# Substitutions in a minibinder against a Streptomyces WXG100 protein

A tryptophan in a loop, the W of the family's WXG motif, marked one end of an otherwise helical site on this target, a WXG100 family type VII secretion protein from Streptomyces. The binder was a 92-residue miniprotein that lay along the site with two helices joined by a loop.

Target sequence: MERGASLKELRDLAKLFGRSAGDLQTLITNLNSATSGSTGYWKGPKADQFRKDWEDARGTFSKWVDTLHDAQKSASTNADNIERAT

Starting binder sequence: DDRRRVRRLLALYAAFLQIVLRKKPALEPFVTMIKEMLEDDPEARPLFELFLKAAKIALPILERLIRYLKRLIERLEEELRRERRRDDDDDD

A model of the two together, with the target as the first chain:
Amino acid sequence: MERGASLKELRDLAKLFGRSAGDLQTLITNLNSATSGSTGYWKGPKADQFRKDWEDARGTFSKWVDTLHDAQKSASTNADNIERAT
Amino acid sequence: DDRRRVRRLLALYAAFLQIVLRKKPALEPFVTMIKEMLEDDPEARPLFELFLKAAKIALPILERLIRYLKRLIERLEEELRRERRRDDDDDD
Repeated sequence: MERGASLKELRDLAKLFGRSAGDLQTLITNLNSATSGSTGYWKGPKADQFRKDWEDARGTFSKWVDTLHDAQKSASTNADNIERAT
Repeated sequence: DDRRRVRRLLALYAAFLQIVLRKKPALEPFVTMIKEMLEDDPEARPLFELFLKAAKIALPILERLIRYLKRLIERLEEELRRERRRDDDDDD
């Protein structure tokens, strides 16, 4: 078994989770700004319903970002544990 | 021992994979809704195009995570197969 390979893989995975979480957060933030700004040019019951649906979706997507950050921390902790055991 | 460590890592990577796999199907109904609204409400075309562009960015992010995790799992499964073969060869 190659403990050094597992350590590198966990460190790389933690970086990938972190980058993925940050990139997804940026998309959410940009979409939220665009959706909020749509009140200036898009009106009516359909528009109101879409903005409400987006609020629900945004909450779900924010939990996804949180989950990826938690996965990042878990990967880092496991890498630290391997490093300490060697 | 080393087998216990490998099994623990396998369980960890499998849990990570399940977390990411759940996200992909959740996006598809939202993308479908956006495409339908794009056809129905041309006033909001710039908004809906931003949403579709964001989906085009988000899906590859999730797919890269899935592919990487699957590769890590495959490597650990092969290591467990090698360890099982060694145990069989060393069995008294």

All structures and changes in binding described here were computed, and none was checked by experiment. Each variant was made from the best design so far, called the working design, and compared with it.

## L9E/L27H

L9E/L27H was predicted to bind far worse and was dropped. In the binder's first helix, Leu9 had rested against target Ile82, and Leu27 against target Phe61 and Trp64. Glu9 instead hydrogen-bonded to target Ser74 and Asn78, while His27 only grazed Phe61. The new hydrogen bonds probably could not repay the lost hydrophobic contact, though the cost could not be divided between the substitutions.

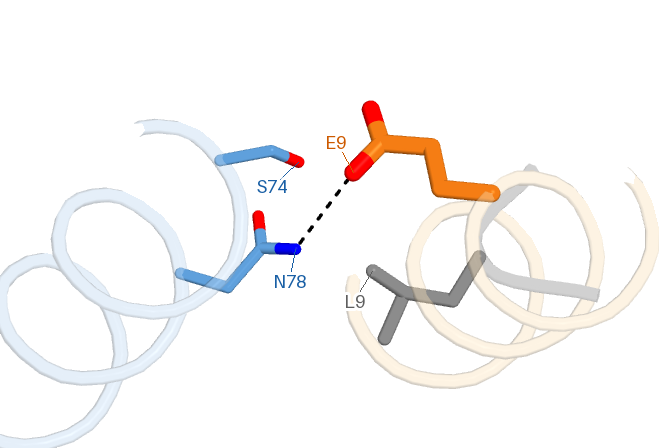
L9E near target Ser74 and Asn78, with the old binder laid onto the new pose, the old side chain gray, the new one orange and target residues blue. Throughout, dashed lines are the polar contacts of just the one model drawn; the text goes by what most predictions agree on, which may be fewer bonds.

## R64L/Y68M

With R64L/Y68M, the modelled interaction became much weaker, and the pair was discarded. In the binder's second helix, Leu64 settled against target Leu16, which Arg64 had only brushed. Met68 kept the tyrosine's contacts with target Leu13 and Leu16 and added Asp12. Although binder Ala26 lost target Trp64, the contacts did not explain so large a drop.

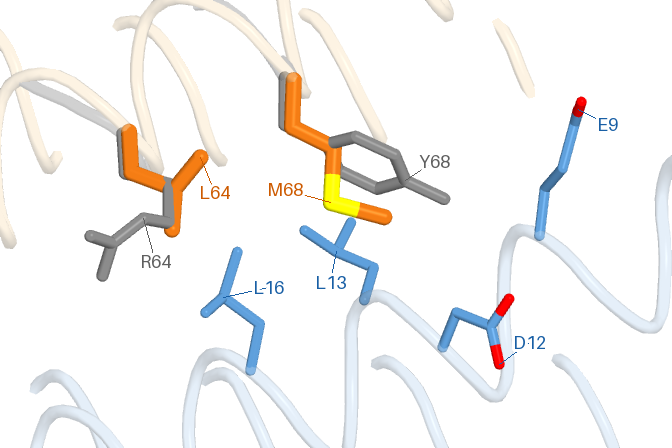
Y68M and R64L with target Glu9, Asp12, Leu13 and Leu16.

## L12Y/E83Q

L12Y/E83Q was predicted to be harmless but no improvement, so the working design stayed. Binder Leu12 had lain against target Asn78, whereas the larger tyrosine skimmed target Asp70, Ala71 and Ser74. Near the end of the second helix, Gln83 gave up the glutamate's faint contact with target Met1. Both positions seemed peripheral enough to accept change.

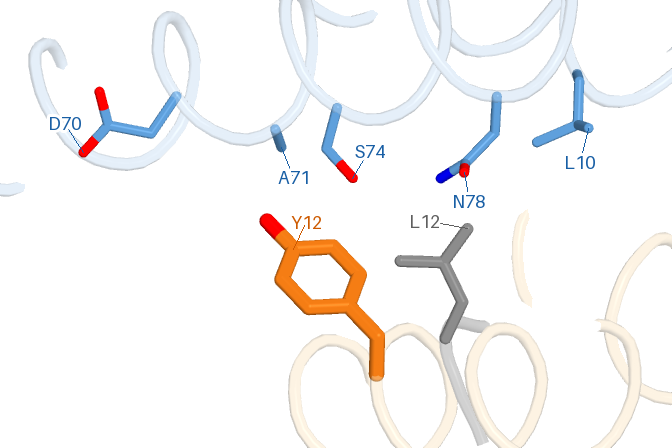
L12Y with target Leu10, Asp70, Ala71, Ser74 and Asn78.

## F16V/F30M

F16V/F30M ranked far lower and was not kept. From the first helix, binder Phe16 had reached target Leu13, Phe17, Ala71, Ser74 and Ala75, and valine retained only Phe17. At binder position 30, methionine met target Phe61 where phenylalanine had met Trp54. A short, branched valine cannot fill the space of an aromatic ring, which offered a likely explanation, although Met30 may have contributed.

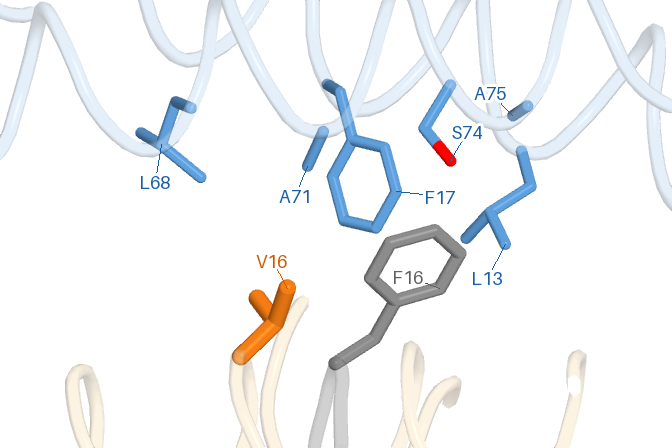
F16V with target Leu13, Phe17, Leu68, Ala71, Ser74 and Ala75.

## R22Q/E36D

R22Q/E36D outperformed the starting binder in silico and became the working design. Neither of these first-helix positions held a steady contact with the target before or after. Binder Arg64 gained a contact with target Leu16, but nothing at the substituted positions accounted for the improvement.

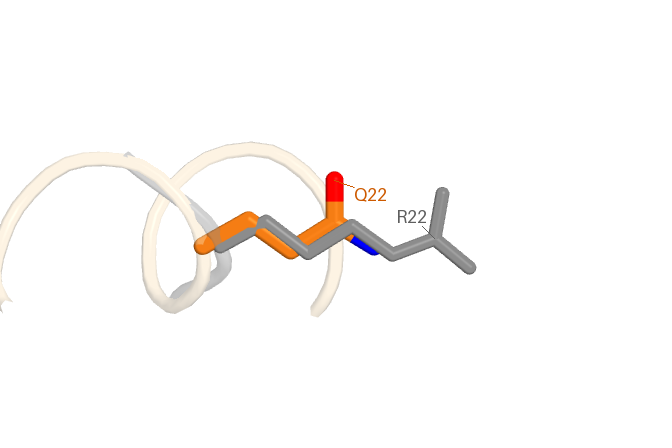
R22Q, with no target residue close enough to be drawn.

## P46I/Y68E

P46I/Y68E was predicted to be very harmful and was set aside. The complex could not be modelled reliably, so the new contacts were unknown. Binder Pro46, early in the second helix, had made no lasting contact, while Tyr68 had covered target Leu13 and Leu16. A carboxylate may have been unwelcome beside those leucines and the acidic target Glu9 and Asp12, or the proline may have helped shape the binder.

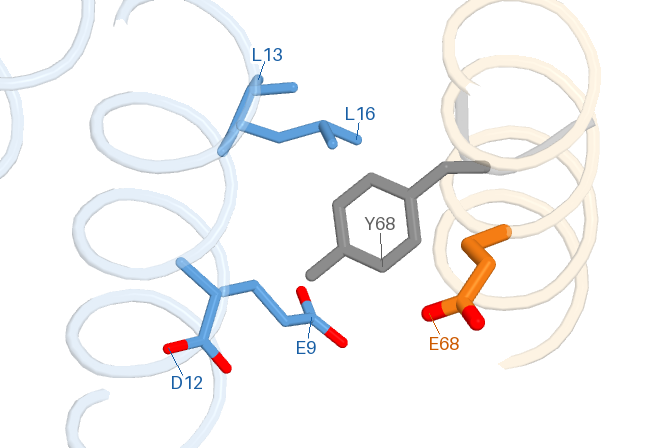
Y68E laid onto the earlier design's pose, with target Glu9, Asp12, Leu13 and Leu16.

## F51N/L72W

The F51N/L72W variant badly underperformed in silico and was rejected, with no trustworthy pose. In the second helix, binder Phe51 had nestled among target Leu31, Phe50 and Trp54, and Leu72 had leaned on target Glu9. A small, polar asparagine was probably a poor match for that hydrophobic cluster, but crowding by the new tryptophan was also possible.

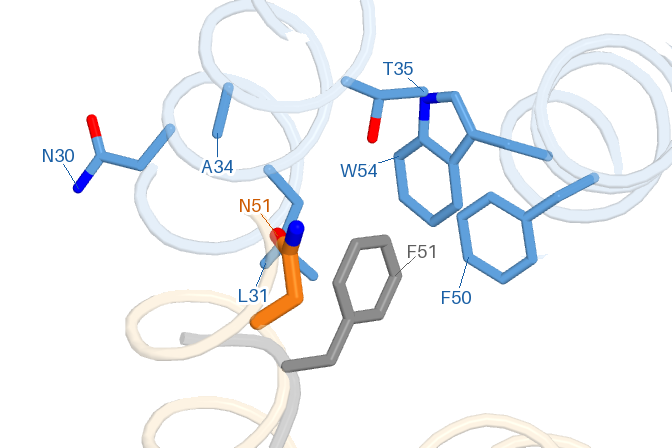
F51N laid onto the earlier design's pose, with target Asn30, Leu31, Ala34, Thr35, Phe50 and Trp54.

## I19T/F51A

I19T/F51A was predicted to bind much worse and was not carried forward. Binder Thr19, in the first helix, kept only a trace of the isoleucine's contact with target Thr67. Ala51 scarcely reached target Leu31 and lost Phe50 and Trp54, and binder Ile34 also parted from Phe50. Since alanine is nonpolar, this suggested that position 51 needed bulk as well as hydrophobicity, though Thr19 could have shared the blame.

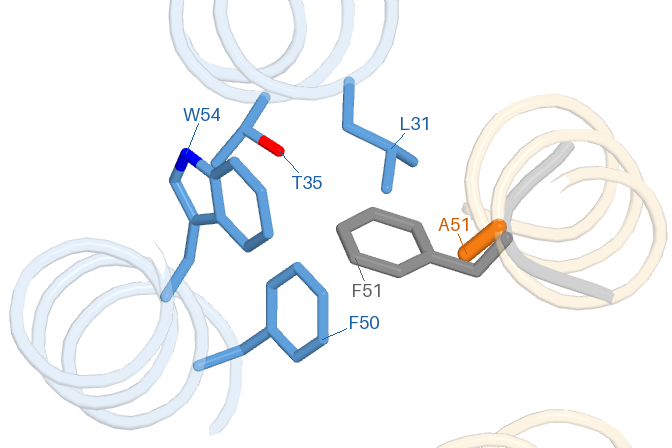
F51A with target Leu31, Thr35, Phe50 and Trp54.

## R75K/E83L

R75K/E83L ranked about level with the working design and did not replace it. In the second helix, binder Lys75 preserved the arginine's salt bridge to target Glu9 and also touched Met1. Position 83 had no stable contact as either glutamate or leucine. Either positive side chain apparently served to pair with Glu9.

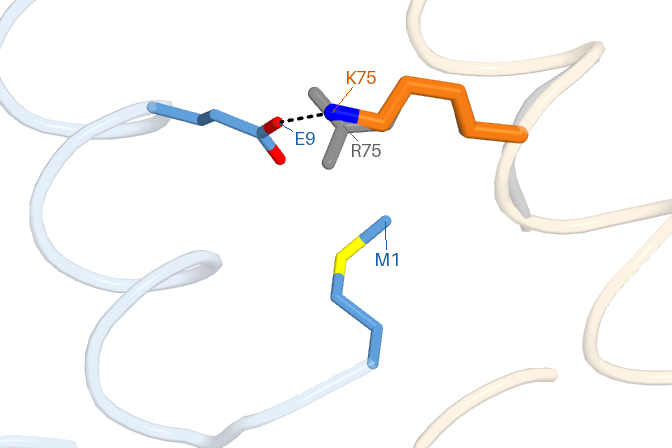
R75K with target Met1 and Glu9.

## Y13E/E43L

Y13E/E43L made the modelled interaction far weaker and was abandoned. No dependable pose emerged. Binder Tyr13, in the first helix, had sat against target Leu10 and Leu13, and Glu43, in the loop, against target Trp42. Replacing a ring with a negative charge beside leucines was a plausible cause, but the loop substitution could not be ruled out.

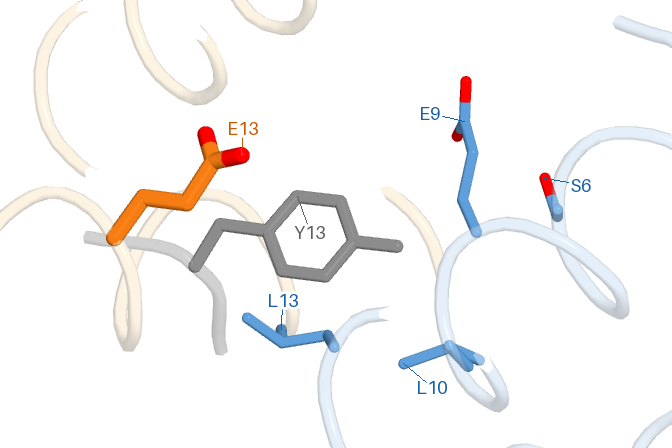
Y13E laid onto the earlier design's pose, with target Ser6, Glu9, Leu10 and Leu13.

## F16N/F51S

F16N/F51S ranked much lower and was discarded, its placement on the target too uncertain to read. The binder gave up both the ring that reached between target Phe17 and Ala71 and the ring beside target Phe50 and Trp54. Small polar side chains presumably left both hydrophobic patches poorly covered, in line with the earlier variants at these positions.

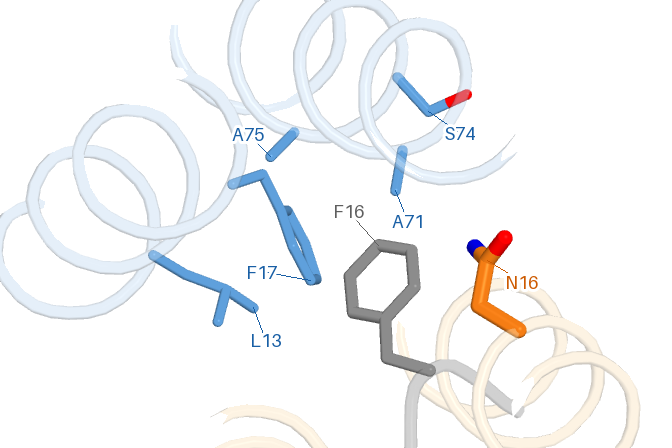
F16N with target Leu13, Phe17, Ala71, Ser74 and Ala75.

## L9P/L12F

L9P/L12F was predicted to be highly harmful and was not adopted. Binder Leu9 had only lightly touched target Ser6 and Leu10 in the working design, and Pro9 made no steady contact. Phe12 lay against target Ala71 and Ser74 rather than Asn78, while binder Phe16 lost target Leu13, Ser74 and Ala75. Because position 12 had accepted tyrosine, the likelier culprit was proline, which lacks a backbone amide hydrogen and could have distorted the first helix.

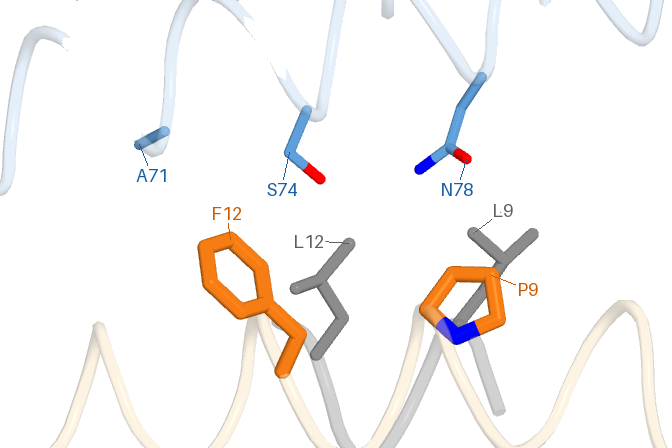
L12F and L9P with target Ala71, Ser74 and Asn78, the old binder laid onto the new pose.

## E43G/P60A

E43G/P60A was predicted to bind better and became the working design, retaining R22Q/E36D. In the binder's loop, Gly43 lost the glutamate's contact with target Trp42 and merely brushed Tyr41. Position 60 had no steady target contact either way, and binder Ile19 lost target Thr67. The contacts therefore did not explain the gain. Alanine may have regularized the second helix, or glycine may have eased the turn.

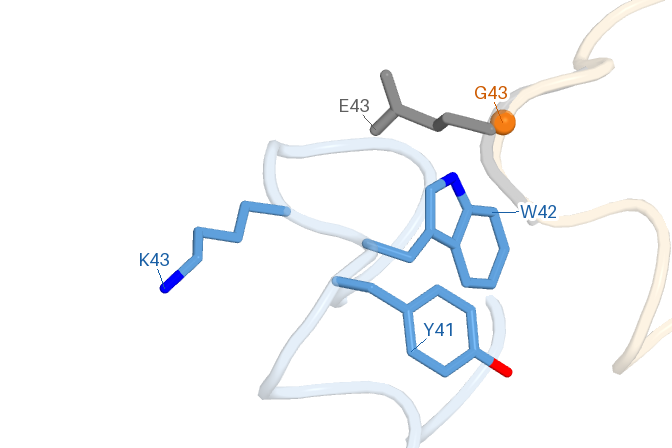
E43G with target Tyr41, Trp42 and Lys43.

## F48P/A54Q

F48P/A54Q underperformed in silico and was dropped. In the second helix, binder Pro48 lost the phenylalanine's contacts with target Trp42 and Phe50. Gln54 kept the alanine's contact with target Leu31 and extended to Leu27. The missing ring, a helix strained by proline, or a polar amide placed among leucines could each have contributed.

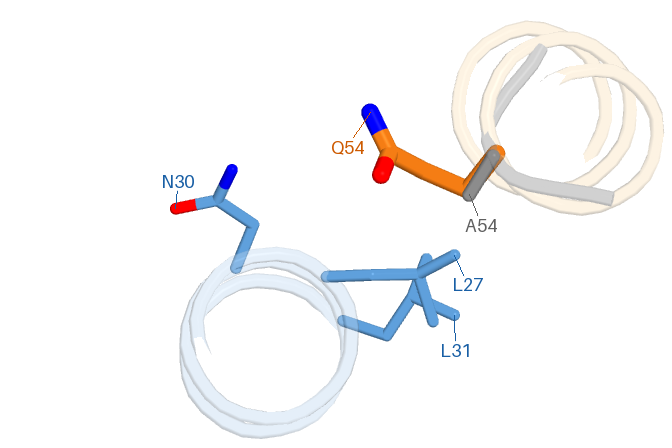
A54Q with target Leu27, Asn30 and Leu31.

## F48S/Y68R

F48S/Y68R left predicted binding essentially unchanged, and the working design was retained. Binder Ser48 also lost target Trp42 and Phe50, which suggested that the missing ring alone had not caused the drop with F48P/A54Q. Binder Arg68 kept target Leu16 but lost Leu13. Its long aliphatic stem and positive charge may have suited this partly acidic surface better than glutamate did, but that left the Met68 variant unexplained.

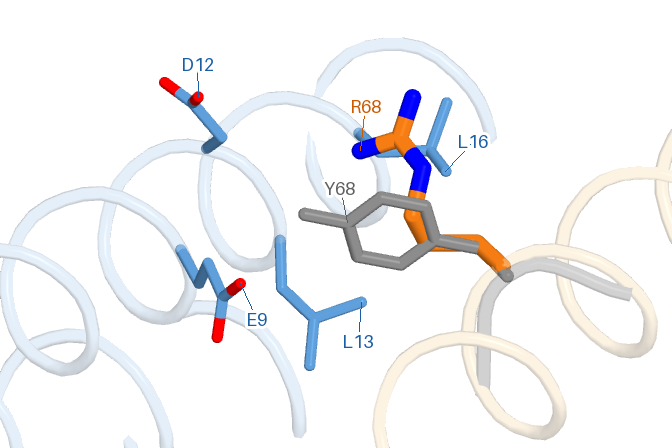
Y68R with target Glu9, Asp12, Leu13 and Leu16.

## K23I/R75K

K23I/R75K ranked neither clearly higher nor lower and was not taken up. In the first helix, binder Ile23 kept the lysine's contact with target Trp64 and added target Leu68. Binder Lys75 again bridged to target Glu9 and touched Met1. The lysine's stem may already have supplied most of the useful hydrophobic contact at position 23.

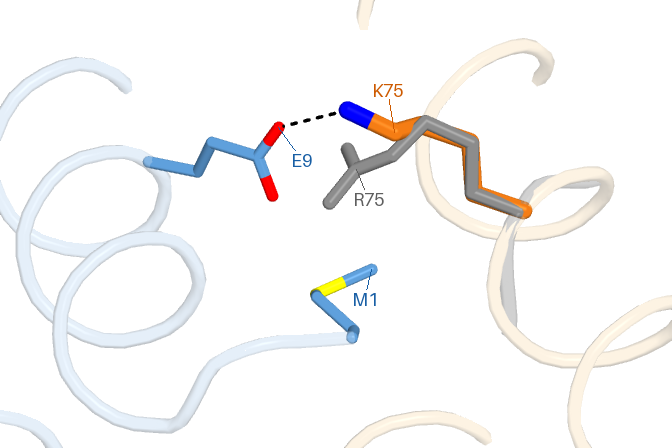
R75K beside target Met1 and Glu9.

## The resulting design

The best design overall carried R22Q/E36D/E43G/P60A. It ranked higher than the starting binder, and its interface was predicted with confidence.

Final binder sequence: DDRRRVRRLLALYAAFLQIVLQKKPALEPFVTMIKDMLEDDPGARPLFELFLKAAKIALAILERLIRYLKRLIERLEEELRRERRRDDDDDD

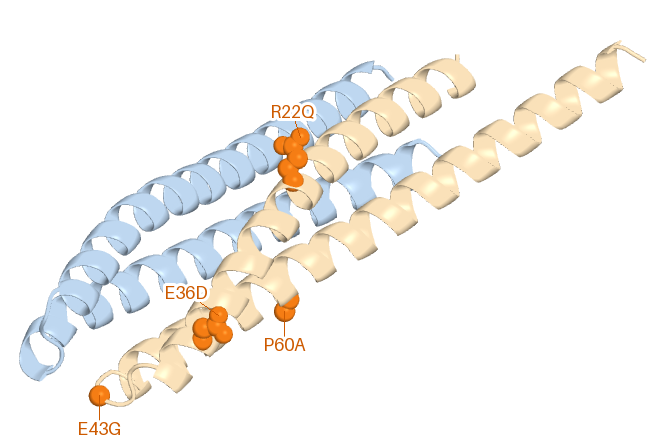
The whole final complex, with the target pale blue, the binder pale orange and the side chains that differ from the start as orange spheres.

## What the target wants from a binder

The predictions favored large aromatic side chains at binder position 16, facing target Leu13, Phe17 and Ala71, and at 51, facing target Leu31, Phe50 and Trp54. Every variant that shrank either ranked far lower, although each carried a second substitution. More tentatively, they favored keeping binder Leu9 near target Ile82, Tyr13 against target Leu10 and Leu13, and Leu27 against target Phe61 and Trp64.

At the margins, arginine or lysine at binder position 75 paired with target Glu9, and position 68 accepted tyrosine or arginine. Positions 12, 23 and 83 tolerated change, as did 48 with serine, despite its contact with target Trp42.

The predictions argued against charged or small polar residues on the main hydrophobic patches, and against new prolines in helices. Both predicted gains came from positions at the edge of the interface or away from it, in variants that left its aromatic core intact.